Nanobody swaps against a Rap1a/Tai family immunity protein

The surface this nanobody covers is a helical face and an adjoining loop, mixing charged and hydrophobic side chains, on a Rap1a/Tai family immunity protein from Erythrobacteraceae. All structures and outcomes here are computed, and none comes from an experiment.

Target sequence: MAVAQSTHTEPSFATAGDVLRTCRAESGSVNALICNGYIRGILRRDDLARWMNPTSAYVCEMPEGVTIGQILAVAVKYIDERPENWHFEGTSVALHGIKYAFCTAPSPQVELGD

Starting nanobody: QVQLQESGGGLVQAGGSLRLSCAASGQTSSIYLMGWFRQAPGKEREFVALIIWSDGSTYYADSVQGRFTISRDNAETTVYLQMNSLKPEDTAVYYCAARARYSRDTFSYKDYWGQGTQVTVSS

Predicted starting complex, target first:
Amino acid sequence: MAVAQSTHTEPSFATAGDVLRTCRAESGSVNALICNGYIRGILRRDDLARWMNPTSAYVCEMPEGVTIGQILAVAVKYIDERPENWHFEGTSVALHGIKYAFCTAPSPQVELGD
Amino acid sequence: QVQLQESGGGLVQAGGSLRLSCAASGQTSSIYLMGWFRQAPGKEREFVALIIWSDGSTYYADSVQGRFTISRDNAETTVYLQMNSLKPEDTAVYYCAARARYSRDTFSYKDYWGQGTQVTVSS
Repeated sequence: MAVAQSTHTEPSFATAGDVLRTCRAESGSVNALICNGYIRGILRRDDLARWMNPTSAYVCEMPEGVTIGQILAVAVKYIDERPENWHFEGTSVALHGIKYAFCTAPSPQVELGD
Repeated sequence: QVQLQESGGGLVQAGGSLRLSCAASGQTSSIYLMGWFRQAPGKEREFVALIIWSDGSTYYADSVQGRFTISRDNAETTVYLQMNSLKPEDTAVYYCAARARYSRDTFSYKDYWGQGTQVTVSS
């Protein structure tokens, strides 16, 4: 693997660059597990806000069947493609990437949630 | 699959109290939160209170803060809404709601709703 080193660098989510570095770790690594928990936490906070007041959430409800791994991949891709954003606050950029992928219109899929 | 059954609604004078109950049955281990919403005639359903199942944290709509208390009984997967200092504006059908996870690997939820219980607060 050309760049794939499982570093012992301390995980961080302070900046978008930190999120990218931490979350590109190999599947099953400590950093990958920590990153999984990070994504779950920021989305859970957003979901709670939506439950209480739909206009308070930043992202939409995730479509049925969307996995944590898919959401993580989306967030990493968004950040990786935008190095000009790497110095910004990590959670804000990650959530924006998730919103960009799943919540911006027009979407080819029709959401028929009950 | 989760089923929710409300009880405890009724007619009460302004300033009075009622206690609503909601019992959950079925696959209750998947429940992530439970709560209460209400809908007055001609109005949209609005949030009242919720409790997070994992840590017991509670949240309230501004309109009921300080007057209503949500609580739970972990052994029976039941939530309660103690409603004090009731006002005519609290008149509504009260719905119990639960949000459950589909699986640990997805970030998708299923919402379950009770049939509702009428609360009427007279002047």

The target's helical face includes R40, L43, R44, D47, L48, W51 and M52, while its loop runs from E61 to T67, just before I68. Numbering is sequential along each chain, not by an antibody scheme. Every swap is in the nanobody, and each mutant is built on and compared with the running best, initially the starting design.

1. What do T106S, S108T and Y109R do to CDR3? Prediction: The mutant underperforms in silico. Without threonine's methyl group, S106 only grazes target V66 and T67. T108 keeps a hydrogen bond to the backbone of target G65 but loses that to P63. R109 trades packing on target D47 for a salt bridge, which apparently cannot offset the lost contacts.

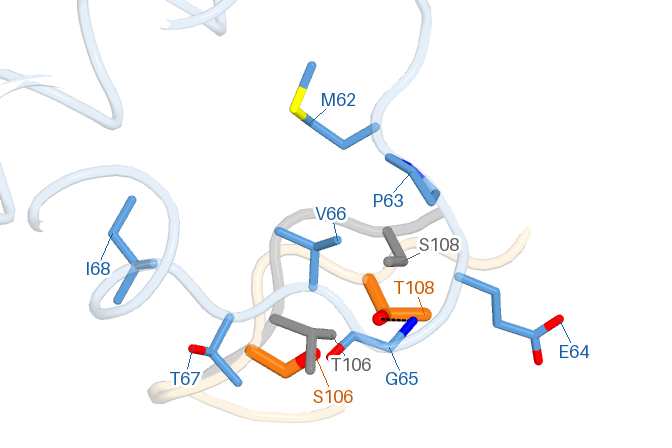
S108T and T106S beside target M62 to I68, with old side chains gray, new ones orange and target residues blue. Here and below, any dashes link polar atoms that lie close in one sampled model; the text counts only contacts that most of the models share.

2. How does L33I in CDR1 fare with F107Y and S108D in CDR3? Prediction: The set is predicted to be neutral. I33 lies against target W51 as leucine did. Y107 gives up packing on target R40 and R44 but gains hydrogen bonds, including one to D47, and D108 meets target E64. Gains and losses may cancel.

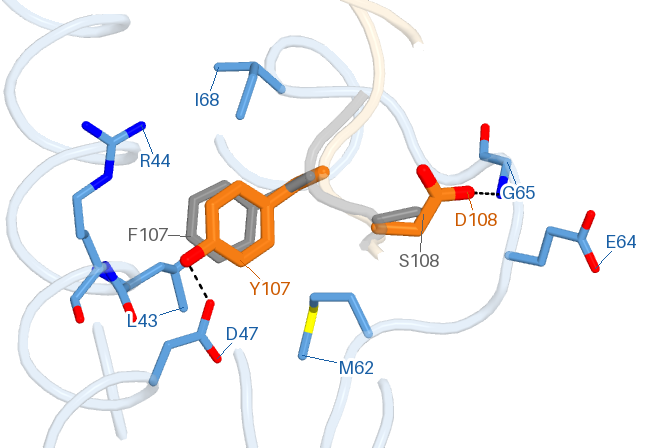
F107Y and S108D near target L43, R44, D47, M62 and E64.

3. What follows from L33H in CDR1 plus A97V and R99L in CDR3? Prediction: Computed binding goes down. All three positions still touch target W51, and H33 also reaches L48. Leucine, however, cannot form the salt bridges R99 made with target D47 and E61, a likely cost, though not one tested alone.

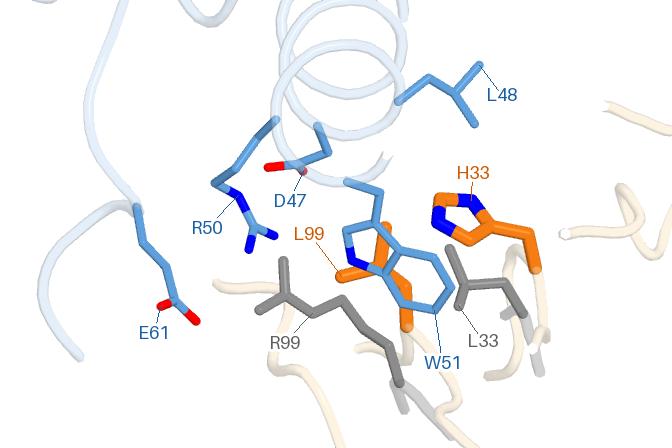
R99L and L33H with target D47, L48, W51 and E61.

4. What about L50D in CDR2 with F107I and D111F in CDR3? Prediction: They are predicted to be deleterious, and no reliable bound structure emerges. L50 sat against target L48, W51 and M52, where a carboxylate might be costly to bury. The mutant also loses the well-packed F107 ring, so the cause is uncertain.

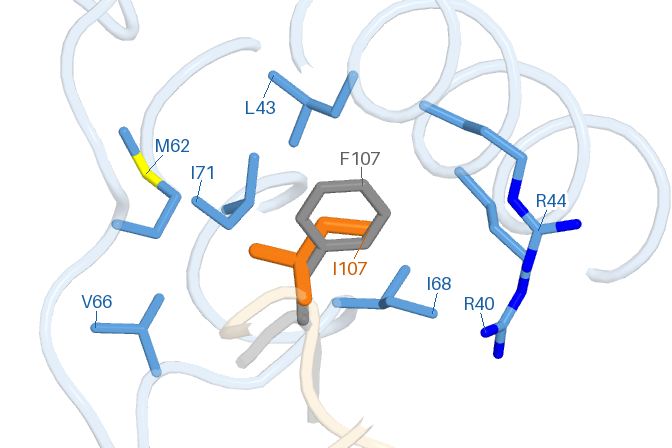
F107I among target R40, L43, R44, M62 and I68.

5. How do Y32L in CDR1 and R99Y and D111Y in CDR3 compare? Prediction: Computed binding falls sharply, and the nanobody's placement becomes uncertain. Y32 hydrogen-bonded to target D47, and R99 paired with D47 and E61. Removing both polar partners plausibly outweighs any relief from taking the charge of D111 away from target E61.

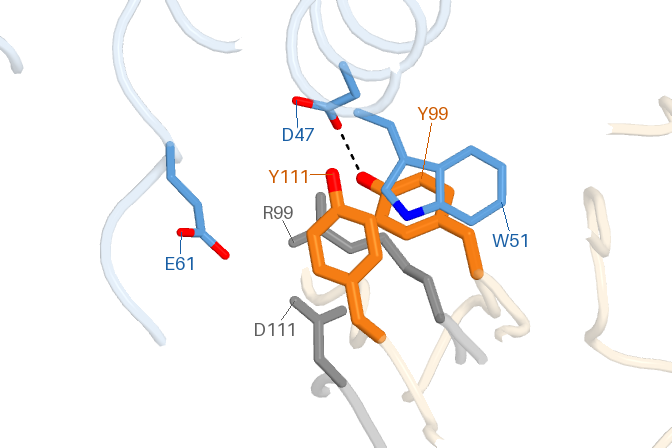
R99Y and D111Y with target D47, W51 and E61.

6. What does F107Y do alone? Prediction: It is predicted to be neutral. The ring still nestles against target L43, M62 and I68, and tyrosine adds hydrogen bonds to D47 and the R44 backbone. Packing on target R40 and R44 is lost, suggesting an even trade at a site that tolerates a polar group.

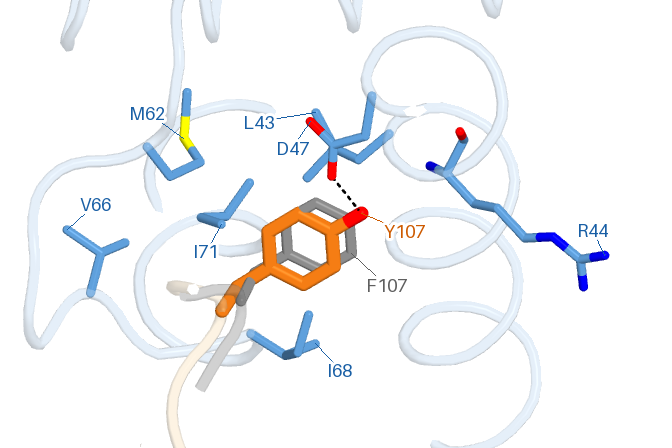
F107Y beside target L43, R44, D47, M62 and I68.

7. What happens with Y32W in CDR1 and A97I and D105W in CDR3? Prediction: The mutant underperforms badly in silico, with no dependable docking arrangement. A97 sat against target W51, Y32 met R44 and D47, and D105 bonded backbone to backbone with I68. Each swap adds bulk, so crowding is possible, but no single one can be blamed.

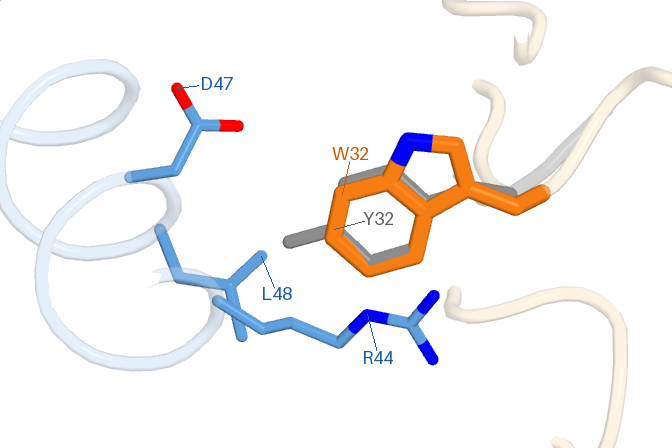
Y32W near target R44, D47 and L48.

8. What is the effect of L50T in CDR2? Prediction: It is predicted to boost binding greatly, and becomes the running best. Leucine offered only hydrophobic contact with target L48, W51 and M52. The smaller threonine still rests on W51 and now hydrogen-bonds to it, while the nanobody's L33 picks up target L48. A polar partner for the tryptophan, with no added charge, likely explains the gain.

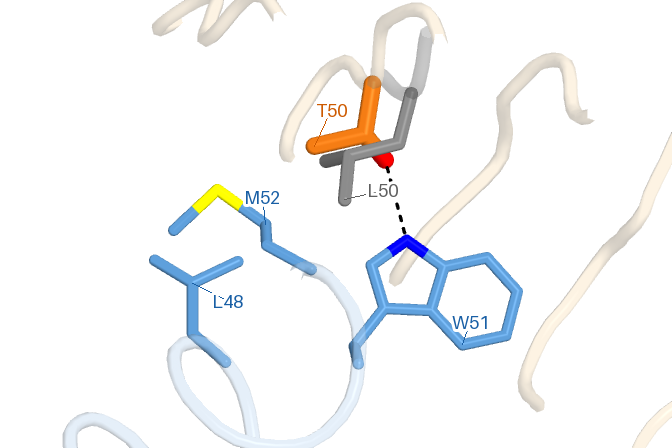
L50T against target L48, W51 and M52.

9. Where do R99F, R104S and S108N take CDR3? Prediction: They are predicted to diminish binding. F99 covers target D47 and W51 but forms no salt bridges, and S104 loses the backbone hydrogen bond to target R40. The nanobody's T50 also stops bonding to target W51. New contacts from N108 to target E64 and G65 seem too little compensation.

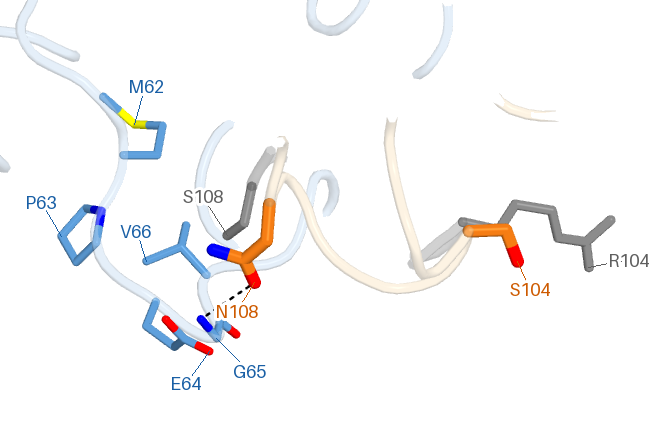
S108N and R104S, shown with target M62 to V66.

10. What does S108T change by itself? Prediction: Computed binding holds about level. Serine only brushes the target loop in the running best, whereas threonine leans on E64 and hydrogen-bonds to the P63 and G65 backbone. These contacts may simply replace bonds to water, and the swap is not kept.

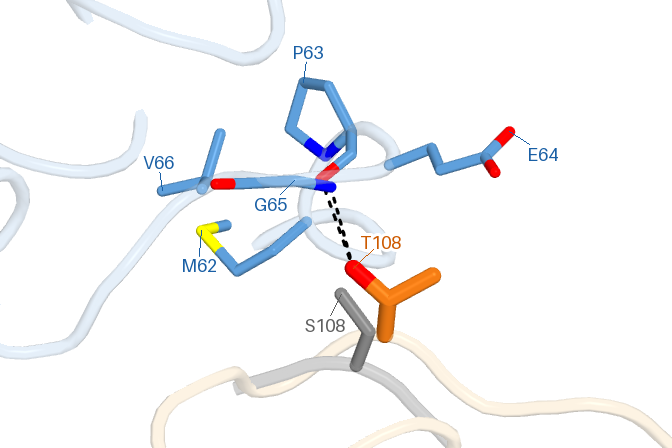
S108T along target M62 to V66.

11. How does T50I in CDR2 combine with T106E and F107E in CDR3? Prediction: The combination is predicted to be deleterious. E107 gains salt bridges with target R40 and R44 while leaving M62 and I68, and E106 bonds to the target G65 backbone. I50 touches target L48 and W51 but lacks threonine's hydroxyl, and losing that hydrogen bond may outweigh the new charge pairs.

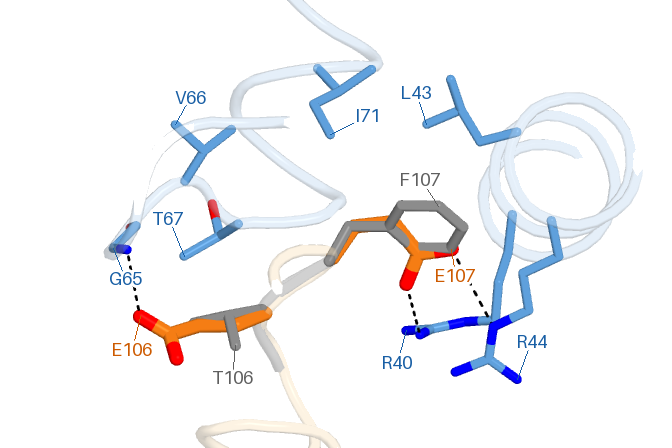
F107E and T106E near target R40, L43, R44 and G65.

12. What comes of Y32W in CDR1 with R101S and F107D in CDR3? Prediction: The mutant outperforms in silico and is the new running best. W32 keeps tyrosine's contacts with target R44 and D47 and extends its packing to D47 and L48. R101 had no stable partner, whereas S101 hydrogen-bonds to target R44, as the nanobody's Y109 now does. D107 retains only target L43 and M62, with no salt bridge. Less positive charge near the target's arginines may help, but the swaps share the credit.

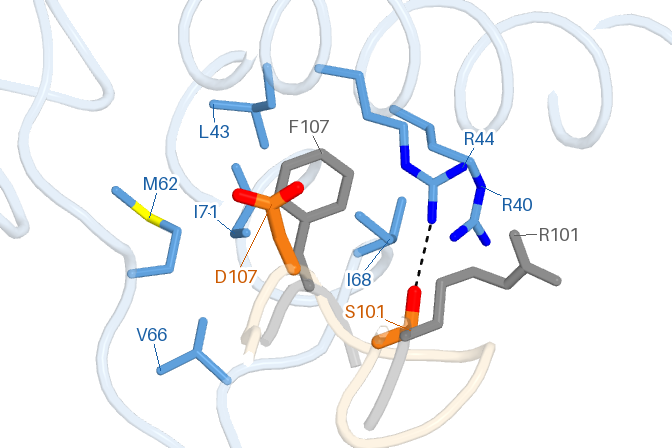
F107D and R101S with target R40, L43, R44 and M62.

13. And A100V, Y102L and S108T, all in CDR3? Prediction: Computed binding goes up, and all three carry into the running best. Neither V100 nor L102 holds a lasting contact, much like the residues they replace. T108 merely skims the target loop where serine had bonded to the P63 backbone, and the nanobody's W32 leaves target L48. The contacts do not explain the gain.

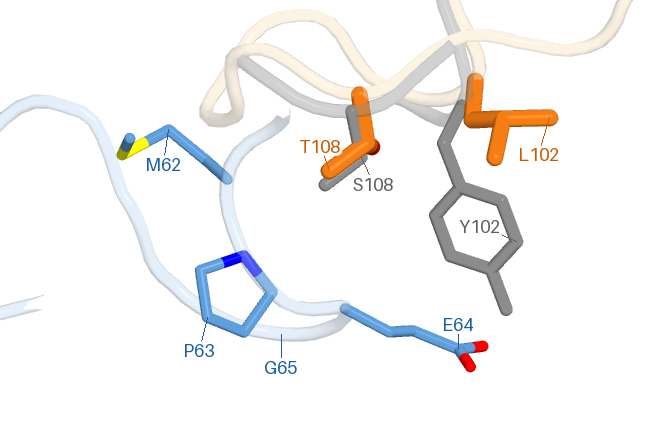
S108T and Y102L beside target M62 to G65.

14. What if CDR1 returns to tyrosine through W32Y? Prediction: The reversal is predicted to diminish binding. Tyrosine still lies on target R44 and bonds to its backbone, but the hydrogen bond to D47 disappears. This isolated swap favors tryptophan in the present setting, perhaps because its indole can rest on the arginine while reaching the aspartate.

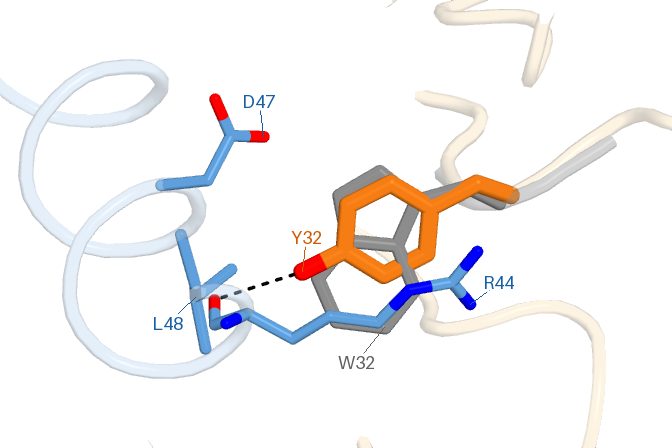
W32Y next to target R44, D47 and L48.

15. How do I52W in CDR2 and A98Y and T106D in CDR3 perform? Prediction: They are predicted to be strongly deleterious, leaving no trustworthy model of the complex. I52 and A98 only just reached target L48 and W51, respectively, and T106 skirted V66 to I68. Light contact need not mean spare room, and the large rings may disturb the nanobody's loops.

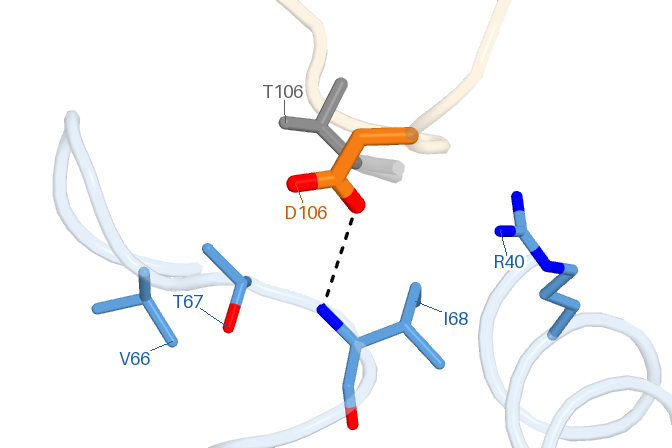
T106D with target R40, V66, T67 and I68.

16. What results from Y59T in CDR2 with R99Y and T106A in CDR3? Prediction: Computed binding drops steeply, and the bound position is unresolved. The mutant gives up the Y59 ring that covered target L48 and M52, along with the R99 charge that paired with D47 and E61. Either loss could matter, as could trimming T106.

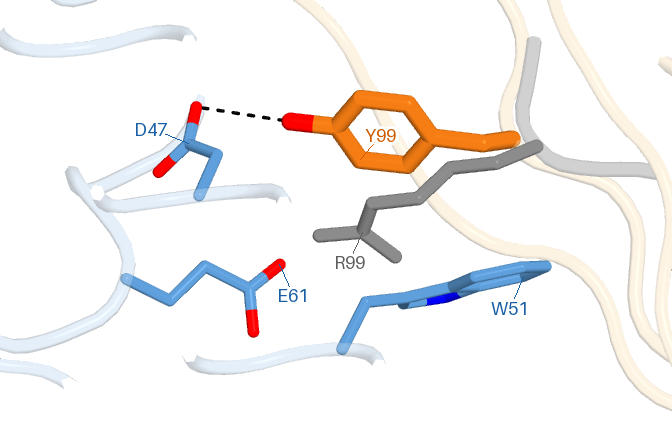
R99Y facing target D47, W51 and E61.

17. What does D105N do in CDR3? Prediction: It is predicted to be neutral and is not carried forward. Both residues bond to target I68 backbone to backbone, which probably explains why the side chain's charge matters little.

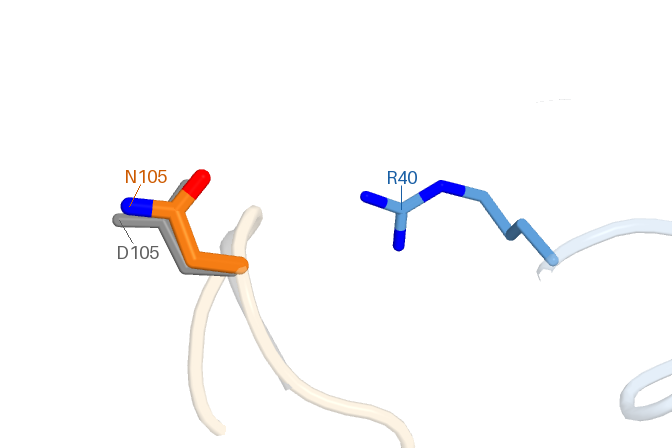
D105N shown with target R40.

18. How does Y109I fare in CDR3? Prediction: It underperforms in silico. Tyrosine hydrogen-bonded to target R44 and rested on D47, while the shorter, nonpolar isoleucine hardly reaches D47 or E61. The nanobody's W32 gains packing on target D47 and L48, apparently without replacing what the ring and hydroxyl supplied.

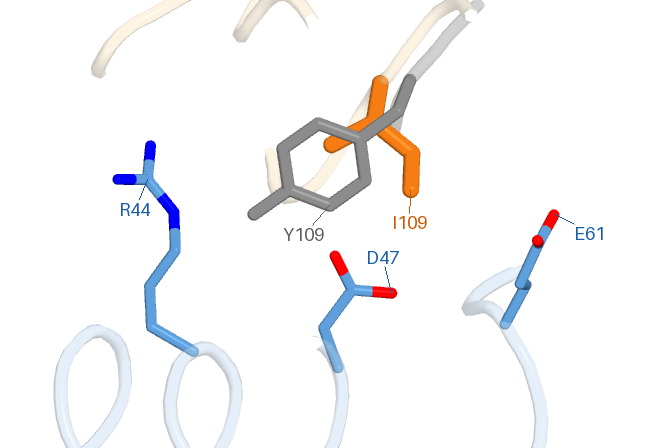
Y109I near target R44, D47 and E61.

The best design overall is mutant 13, which carries Y32W, L50T, A100V, R101S, Y102L, F107D and S108T. It far outperforms the start in silico, and its interface is modelled with confidence.

Final nanobody: QVQLQESGGGLVQAGGSLRLSCAASGQTSSIWLMGWFRQAPGKEREFVATIIWSDGSTYYADSVQGRFTISRDNAETTVYLQMNSLKPEDTAVYYCAARVSLSRDTDTYKDYWGQGTQVTVSS

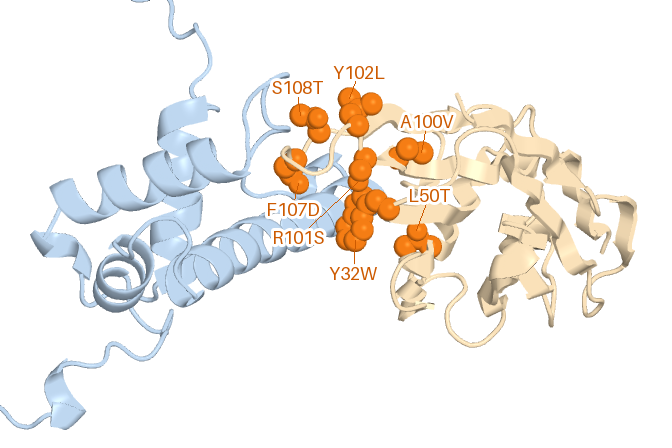
The final complex, with the target pale blue, the nanobody pale orange and side chains that differ from the start as orange spheres.

What does this target want from a binder? Around target L48, W51 and M52, the predictions favor a hydrophobic cradle with a small, neutral hydrogen-bonding partner for the tryptophan. The nanobody's L33, F37, F47, Y59 and A97 form the cradle, and T50 supplies the bond.

At target R44 and D47, they favor aromatics that can also hydrogen-bond, namely the nanobody's W32 and Y109, with S101 as a possible helper. They also favor keeping R99 opposite target D47 and E61, since every mutant replacing it does worse, although each has other swaps too. Nanobody positions 104 and 105 bind through backbone hydrogen bonds in the model, and position 107 can accommodate a ring or, alongside other swaps, an aspartate.

The predictions argue against removing the hydroxyl at position 50, replacing Y109 with isoleucine, or adding several bulky side chains at once. Extra contacts with the target loop, or new salt bridges, do not in themselves ensure better computed binding.